Mutating a minibinder against a Streptococcus suis leucine-rich repeat protein

The target is a leucine-rich repeat domain-containing protein from Streptococcus suis.

Target sequence: MPYLSYRVFADSTSLQSVRLPDTLTTIPEEAFKNTGLLSLNLPNSVTHIEREAFANAKISTIDFSTGLETIGGGAFSGNQFEKLELPKSLKELGYSAFSDNKNLTFL

Starting binder sequence: GAYVNKNVEIDGKKFLLVAERDPDEGKFDLLKLDEKRRIVKQPKVKSKMIAENEYIIEAEKVGKFKVTYDPEEKSLDIERID

Every structure and binding outcome here is a prediction from a modelled interface, not a measurement.

The first mutant combines F28Y in binder strand 3 with Q42K in a loop, and is predicted to bind far more weakly than the starting design. Originally, binder F28 only grazes target Y95, while binder Q42 rests against target T105. With a hydroxyl added at one site and a positive charge at the other, the binder cannot be placed reliably on the target. Neither mutation can be singled out, and the starting design remains the current lead.

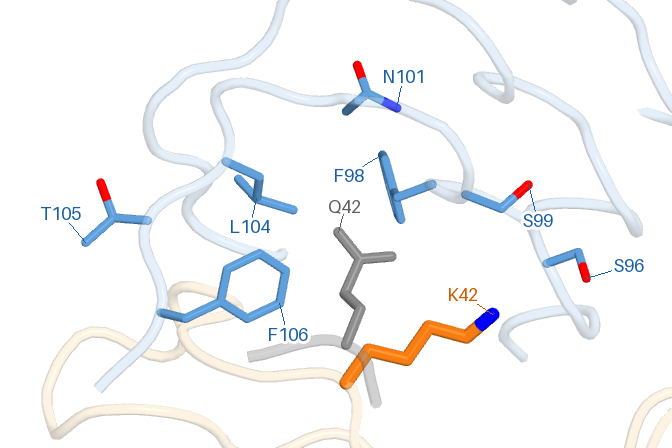
Q42K near target F98, T105 and F106, with the old side chain in gray, the new one in orange and target residues in blue. Dashes in these pictures mark polar contacts in a single prediction; only those that persist from model to model count as bonds in the text.

With the loop mutation I39L, computed binding goes down sharply. Binder I39 pairs its backbone with that of target L84 and packs against target L86, F98 and L104. The mutant gives no trustworthy bound structure. Leucine has the same size and similar hydrophobicity, so this patch may depend on the shape of isoleucine, which branches next to the backbone.

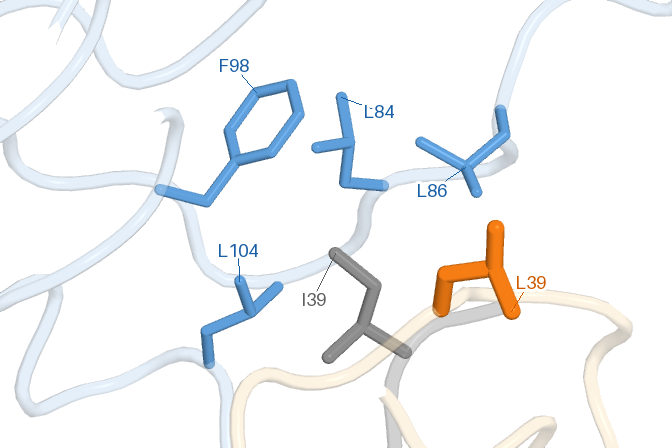
I39L, with the mutant laid onto the earlier design's pose, beside target L84, L86, F98 and L104.

The paired loop mutations K41G and Q42N are predicted to bind better. Binder K41 packs against target L107 and Q42 against target T105. Afterwards, G41 only brushes target T105 and F106, and N42 sits lightly by target F98, S99 and F106. These lighter contacts do not explain the gain, though glycine may let the loop adopt a more comfortable backbone conformation. Both mutations go forward in the current lead.

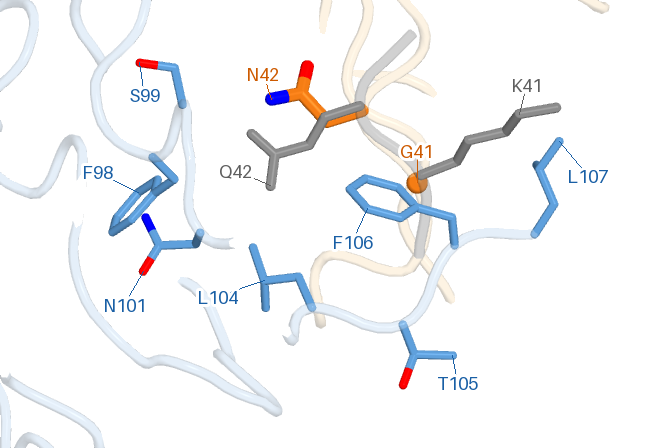
K41G and Q42N near target F98, S99, T105, F106 and L107.

K27W in strand 3, together with R38V in the loop, makes the modelled interface deteriorate badly. Binder W27 lies against target Y95, as the lysine does. Binder V38 keeps the packing on target L84 and E85, adds target K83, and removes a positive charge from beside that lysine. Elsewhere, binder I39 gains packing on target L84, and binder P43 and V62 on target F106, but binder Y3 leaves target G72 and binder L16 leaves target L93. Those losses may outweigh the gains, although the blame cannot be divided between the mutations.

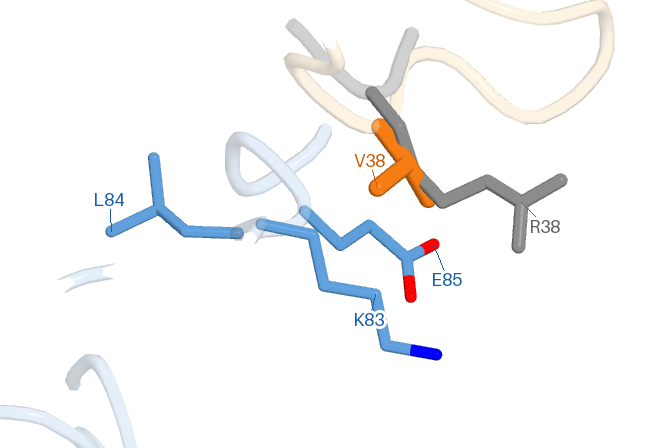
R38V alongside target K83, L84 and E85.

N42Q restores the loop's original glutamine, and the mutant is predicted to bind more tightly. Where binder N42 only skims the target, Q42 forms a hydrogen bond to the backbone of target F98. The extra methylene probably gives the amide the reach it needs. Binder Y3 also loses its packing on target L93, and binder R38 is no longer close to the like charge of target K83. This mutant, which retains G41, becomes the current lead.

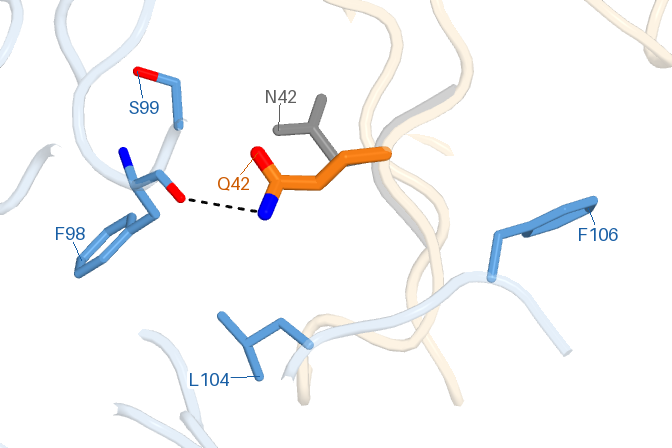
N42Q with target F98, S99, L104 and F106.

E20D in strand 2 leaves computed binding about the same. Binder E20 forms a salt bridge with target R51, whereas the shorter D20 gives this up and packs against target Y95. Either the new contact compensates or the salt bridge contributes little. The current lead keeps E20.

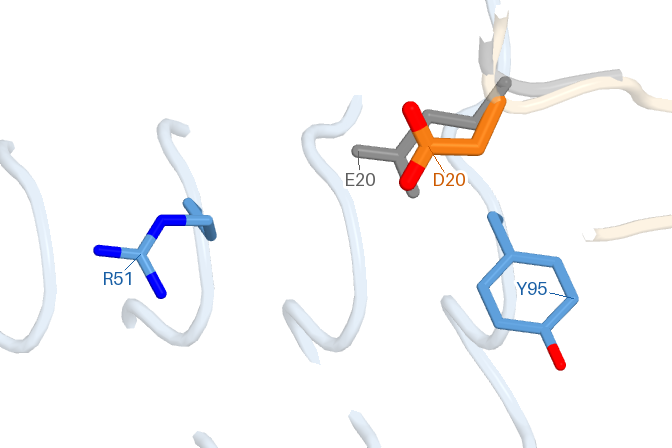
E20D beside target R51 and Y95.

L31F in strand 3 is expected to hurt a great deal. Binder L31 makes only a glancing contact with target L93, and the phenylalanine mutant has no dependable placement on the target. So small a contact hardly explains the loss. The larger, rigid ring may crowd the interface or disturb the binder's own packing.

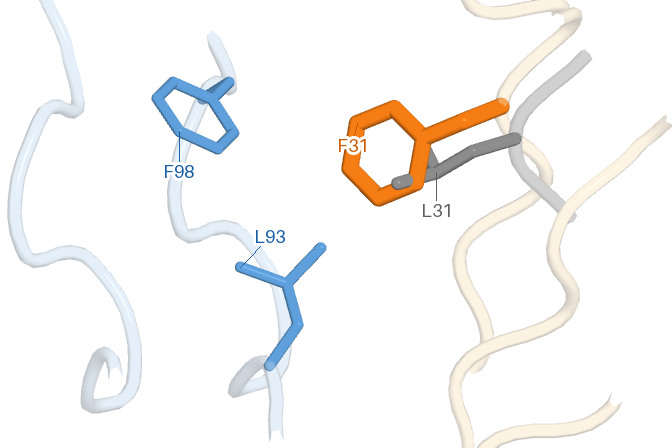
L31F near target L93 and F98.

A mutant carrying the loop mutations R37F and K61M is predicted to bind worse. Binder position 37 keeps its backbone hydrogen bond to the backbone of target L86, and position 61 has no lasting target contact before or after. The visible loss is elsewhere, as binder L33 stops packing against target L86. That may account for the decline, but either mutation could be responsible.

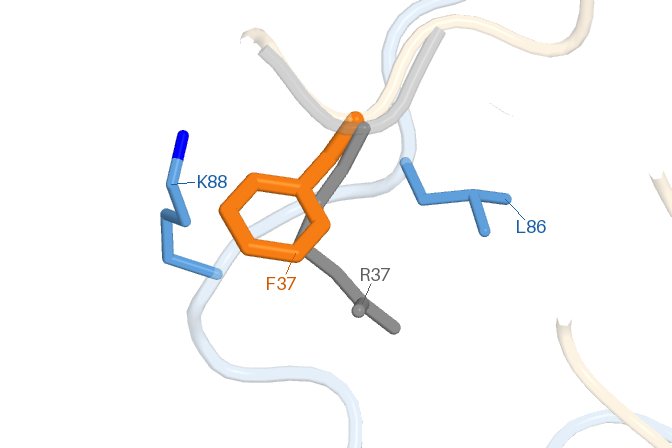
R37F next to target L86 and K88.

Computed binding goes down when the loop takes V40I and Q42N together. Binder V40 brushes target T105 and F106, and I40 brushes only F106. Binder N42 loses the hydrogen bond to the target F98 backbone and just skims target F98 and S99. Since the earlier single mutation favors glutamine at 42, the shorter amide is the likelier cause.

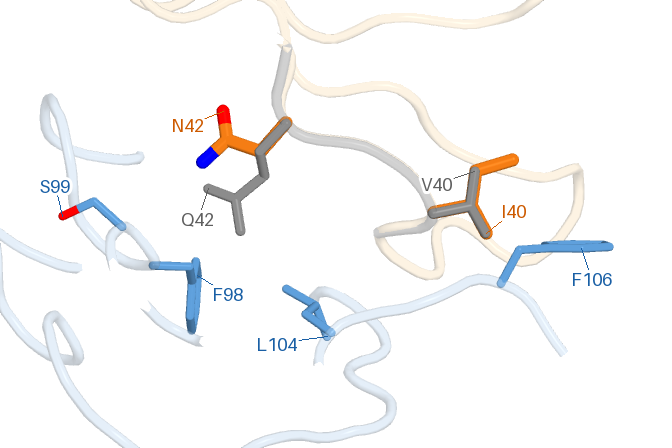
V40I and Q42N with target F98, S99, L104 and F106.

L16F in strand 2 is predicted to bind more weakly. Binder L16 packs against target L93, and F16 keeps that contact while also reaching target L86. Binder Y3 regains its packing on target L93 as well. The added contacts do not explain the decline, which may reflect the strain of fitting a ring into space suited to leucine.

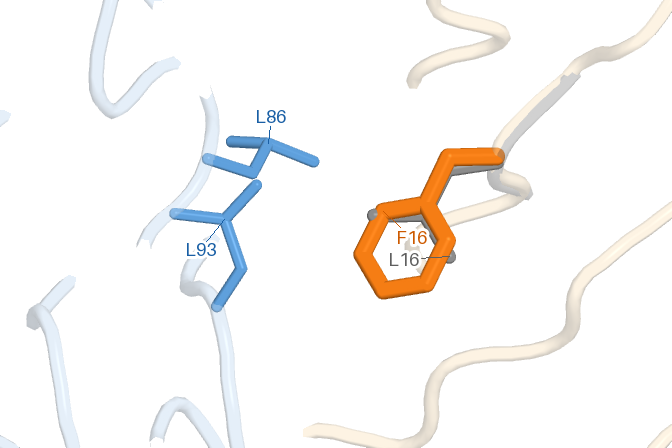
L16F beside target L86 and L93.

K13E in strand 2, combined with V40I in the loop, leaves the modelled interface about as good as before. Binder position 13 makes no persistent target contact with either charge. Binder I40 packs against target F106, which V40 only brushes, with no evident benefit. Unless the two effects cancel, both mutations are tolerated, which further implicates Q42N in the earlier pairing with V40I. Neither is carried forward.

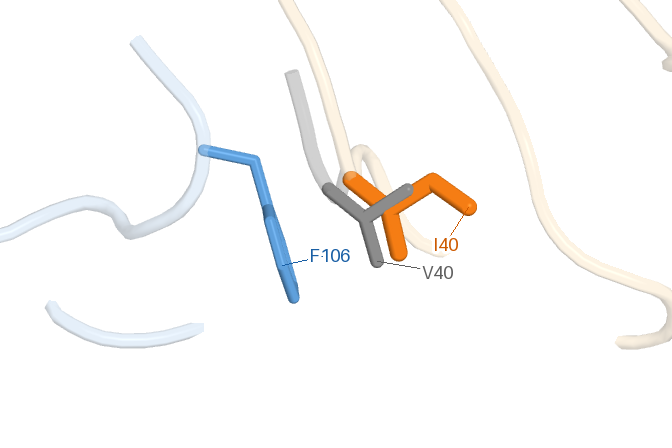
V40I next to target F106.

With V18T in strand 2, the modelled interface deteriorates. Binder V18 sits against target L93 and G94, while T18 contacts target G94 and Y95 instead, and binder I39 gains packing on target L84. Threonine resembles valine in shape but replaces a methyl with a hydroxyl, which is probably a poorer partner for the nonpolar side chain of target L93.

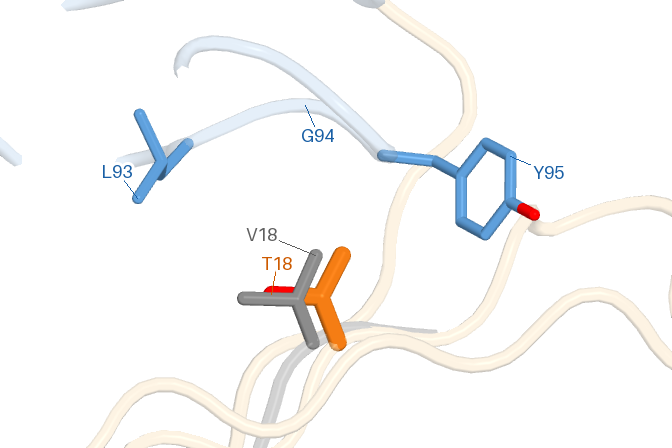
V18T with target L93, G94 and Y95.

The strand 2 pair L16A and V18I is predicted to bind far worse. Binder A16 no longer reaches target L93, while I18 keeps the valine's contacts with target L93 and G94. Lost hydrophobic packing at 16 is a plausible cause, but the extra bulk at 18 could also contribute, and this mutant does not separate them.

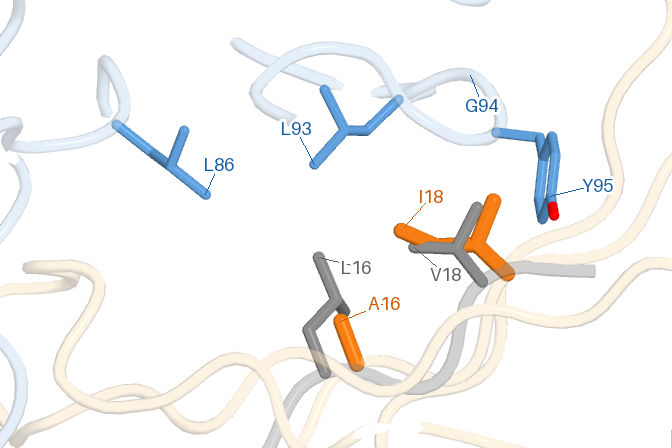
L16A and V18I near target L86, L93, G94 and Y95.

Computed binding drops steeply with L16P and E20S, both in strand 2. Binder P16 loses contact with target L93, and S20 trades the salt bridge to target R51 for faint contacts with target L93, G94 and Y95. Binder N5 loses its hydrogen bond and packing at target L93. Binder Y3 swaps packing on target G73 for L93, and binder R37 gains hydrogen bonds to the backbones of target L86 and P87. Proline lacks the amide hydrogen used in strand pairing, so a distorted sheet could explain such widespread changes, though its effect is not isolated.

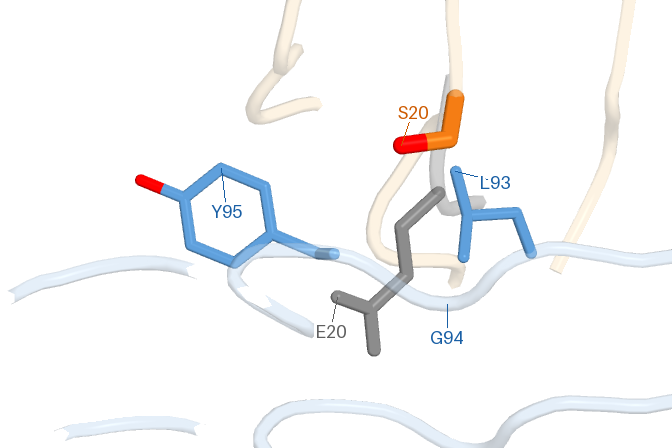
E20S, with the old binder laid onto the new pose, beside target L93, G94 and Y95.

L31Q in strand 3 is predicted to bind much more weakly. The light touch of binder L31 on target L93 disappears, and Q31 finds no steady partner on the target. Again the contacts say little. With both an aromatic and a polar replacement faring badly, leucine may be supplying nonpolar support of a particular size just behind the interface.

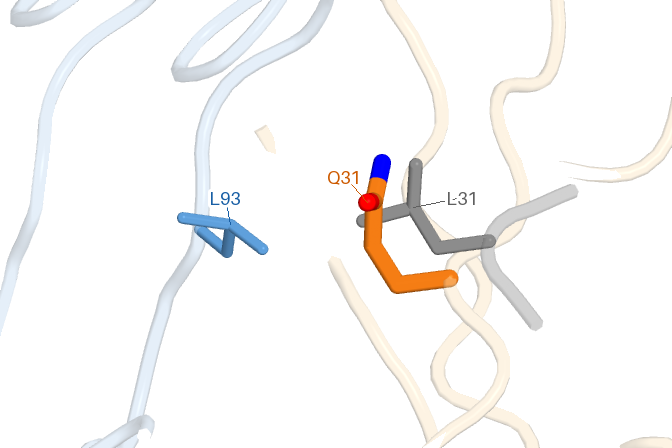
L31Q near target L93.

V18L in strand 2 is expected to hurt severely. Binder V18 fits against target L93 and G94, but the leucine mutant yields no reliable bound structure. Packing against glycine means lying close to the target backbone, which probably leaves little room for a longer side chain. Alongside the threonine and isoleucine mutants, this suggests that position 18 needs to be both compact and nonpolar.

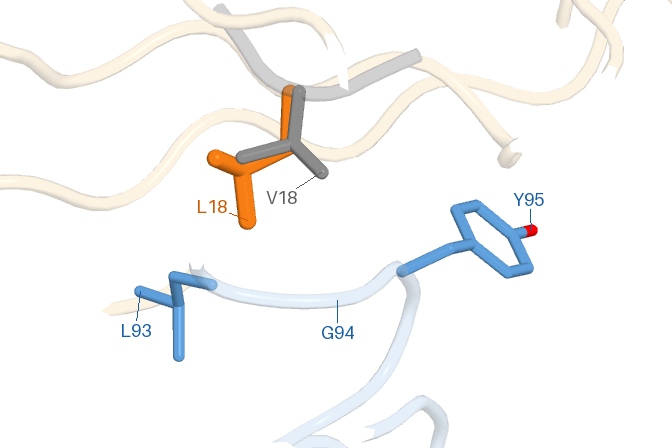
V18L alongside target L93, G94 and Y95.

The loop mutation K36N makes no appreciable difference to predicted binding. Binder K36 and N36 both just graze target E85, so the lysine's charge seems to add little. Binder R37 gains packing on target L86, while binder R38 comes close to the like charge of target K83, and these changes may offset each other. The current lead keeps K36.

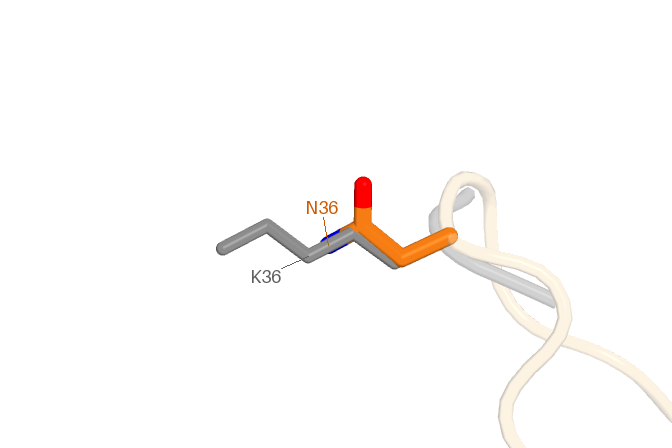
K36N, with no target residue close enough to be drawn.

The best design overall is the lead established by N42Q: GAYVNKNVEIDGKKFLLVAERDPDEGKFDLLKLDEKRRIVGQPKVKSKMIAENEYIIEAEKVGKFKVTYDPEEKSLDIERID

Because position 42 returns to glutamine, this design differs from the start only by K41G. It has a confidently modelled interface and is predicted to bind far better than the starting design, so that gain belongs to the glycine. One possible reason is that the freer loop lets binder Q42 move from packing on target T105 to hydrogen bonding with the target F98 backbone.

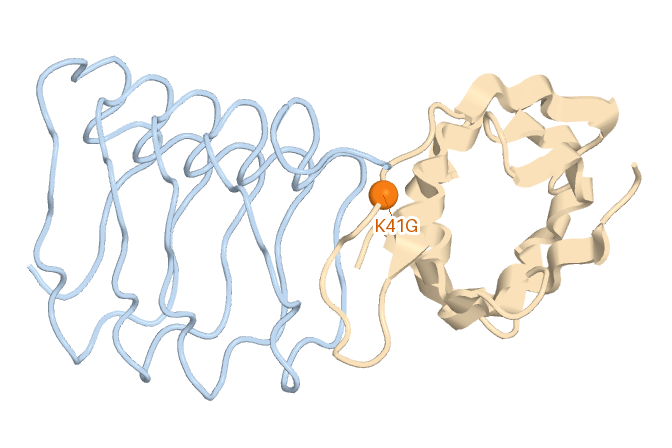
The whole final complex, with the target in pale blue, the binder in pale orange and the site that differs from the start, K41G, as orange spheres.

The predictions favor a binder whose strands cover the target loop around L93, G94 and Y95. Binder Y3 hydrogen bonds to target R51 and the G73 backbone, N5 to the target L93 backbone, and D29 to the target S96 backbone, while binder K27 and D29 pack against target Y95. Y3, N5 and D29 are never mutated, so the case for them rests on contacts alone. Around target L93, the preference is for closely sized aliphatic side chains: leucine at binder 16, valine at 18 and leucine at 31. Either acidic residue serves at binder 20.

Along target L84 to L86, the predictions favor backbone pairing through binder R37 and I39, with binder R38 lying on target L84 and E85, L33 on target L86, and the isoleucine at 39 against target L86 and F98. Further along the binder loop, they favor glycine at 41 and glutamine at 42, whose amide reaches the target F98 backbone. Binder positions 13, 36 and 40 appear tolerant of the mutations tried. The changes to avoid are aromatic rings at 16 or 31, polar groups at 18 or 31, leucine at 18 or 39, a shorter amide at 42 and, probably, alanine or proline at 16. Against this target, computed binding seems to depend more on the fit of a side chain than on added contacts.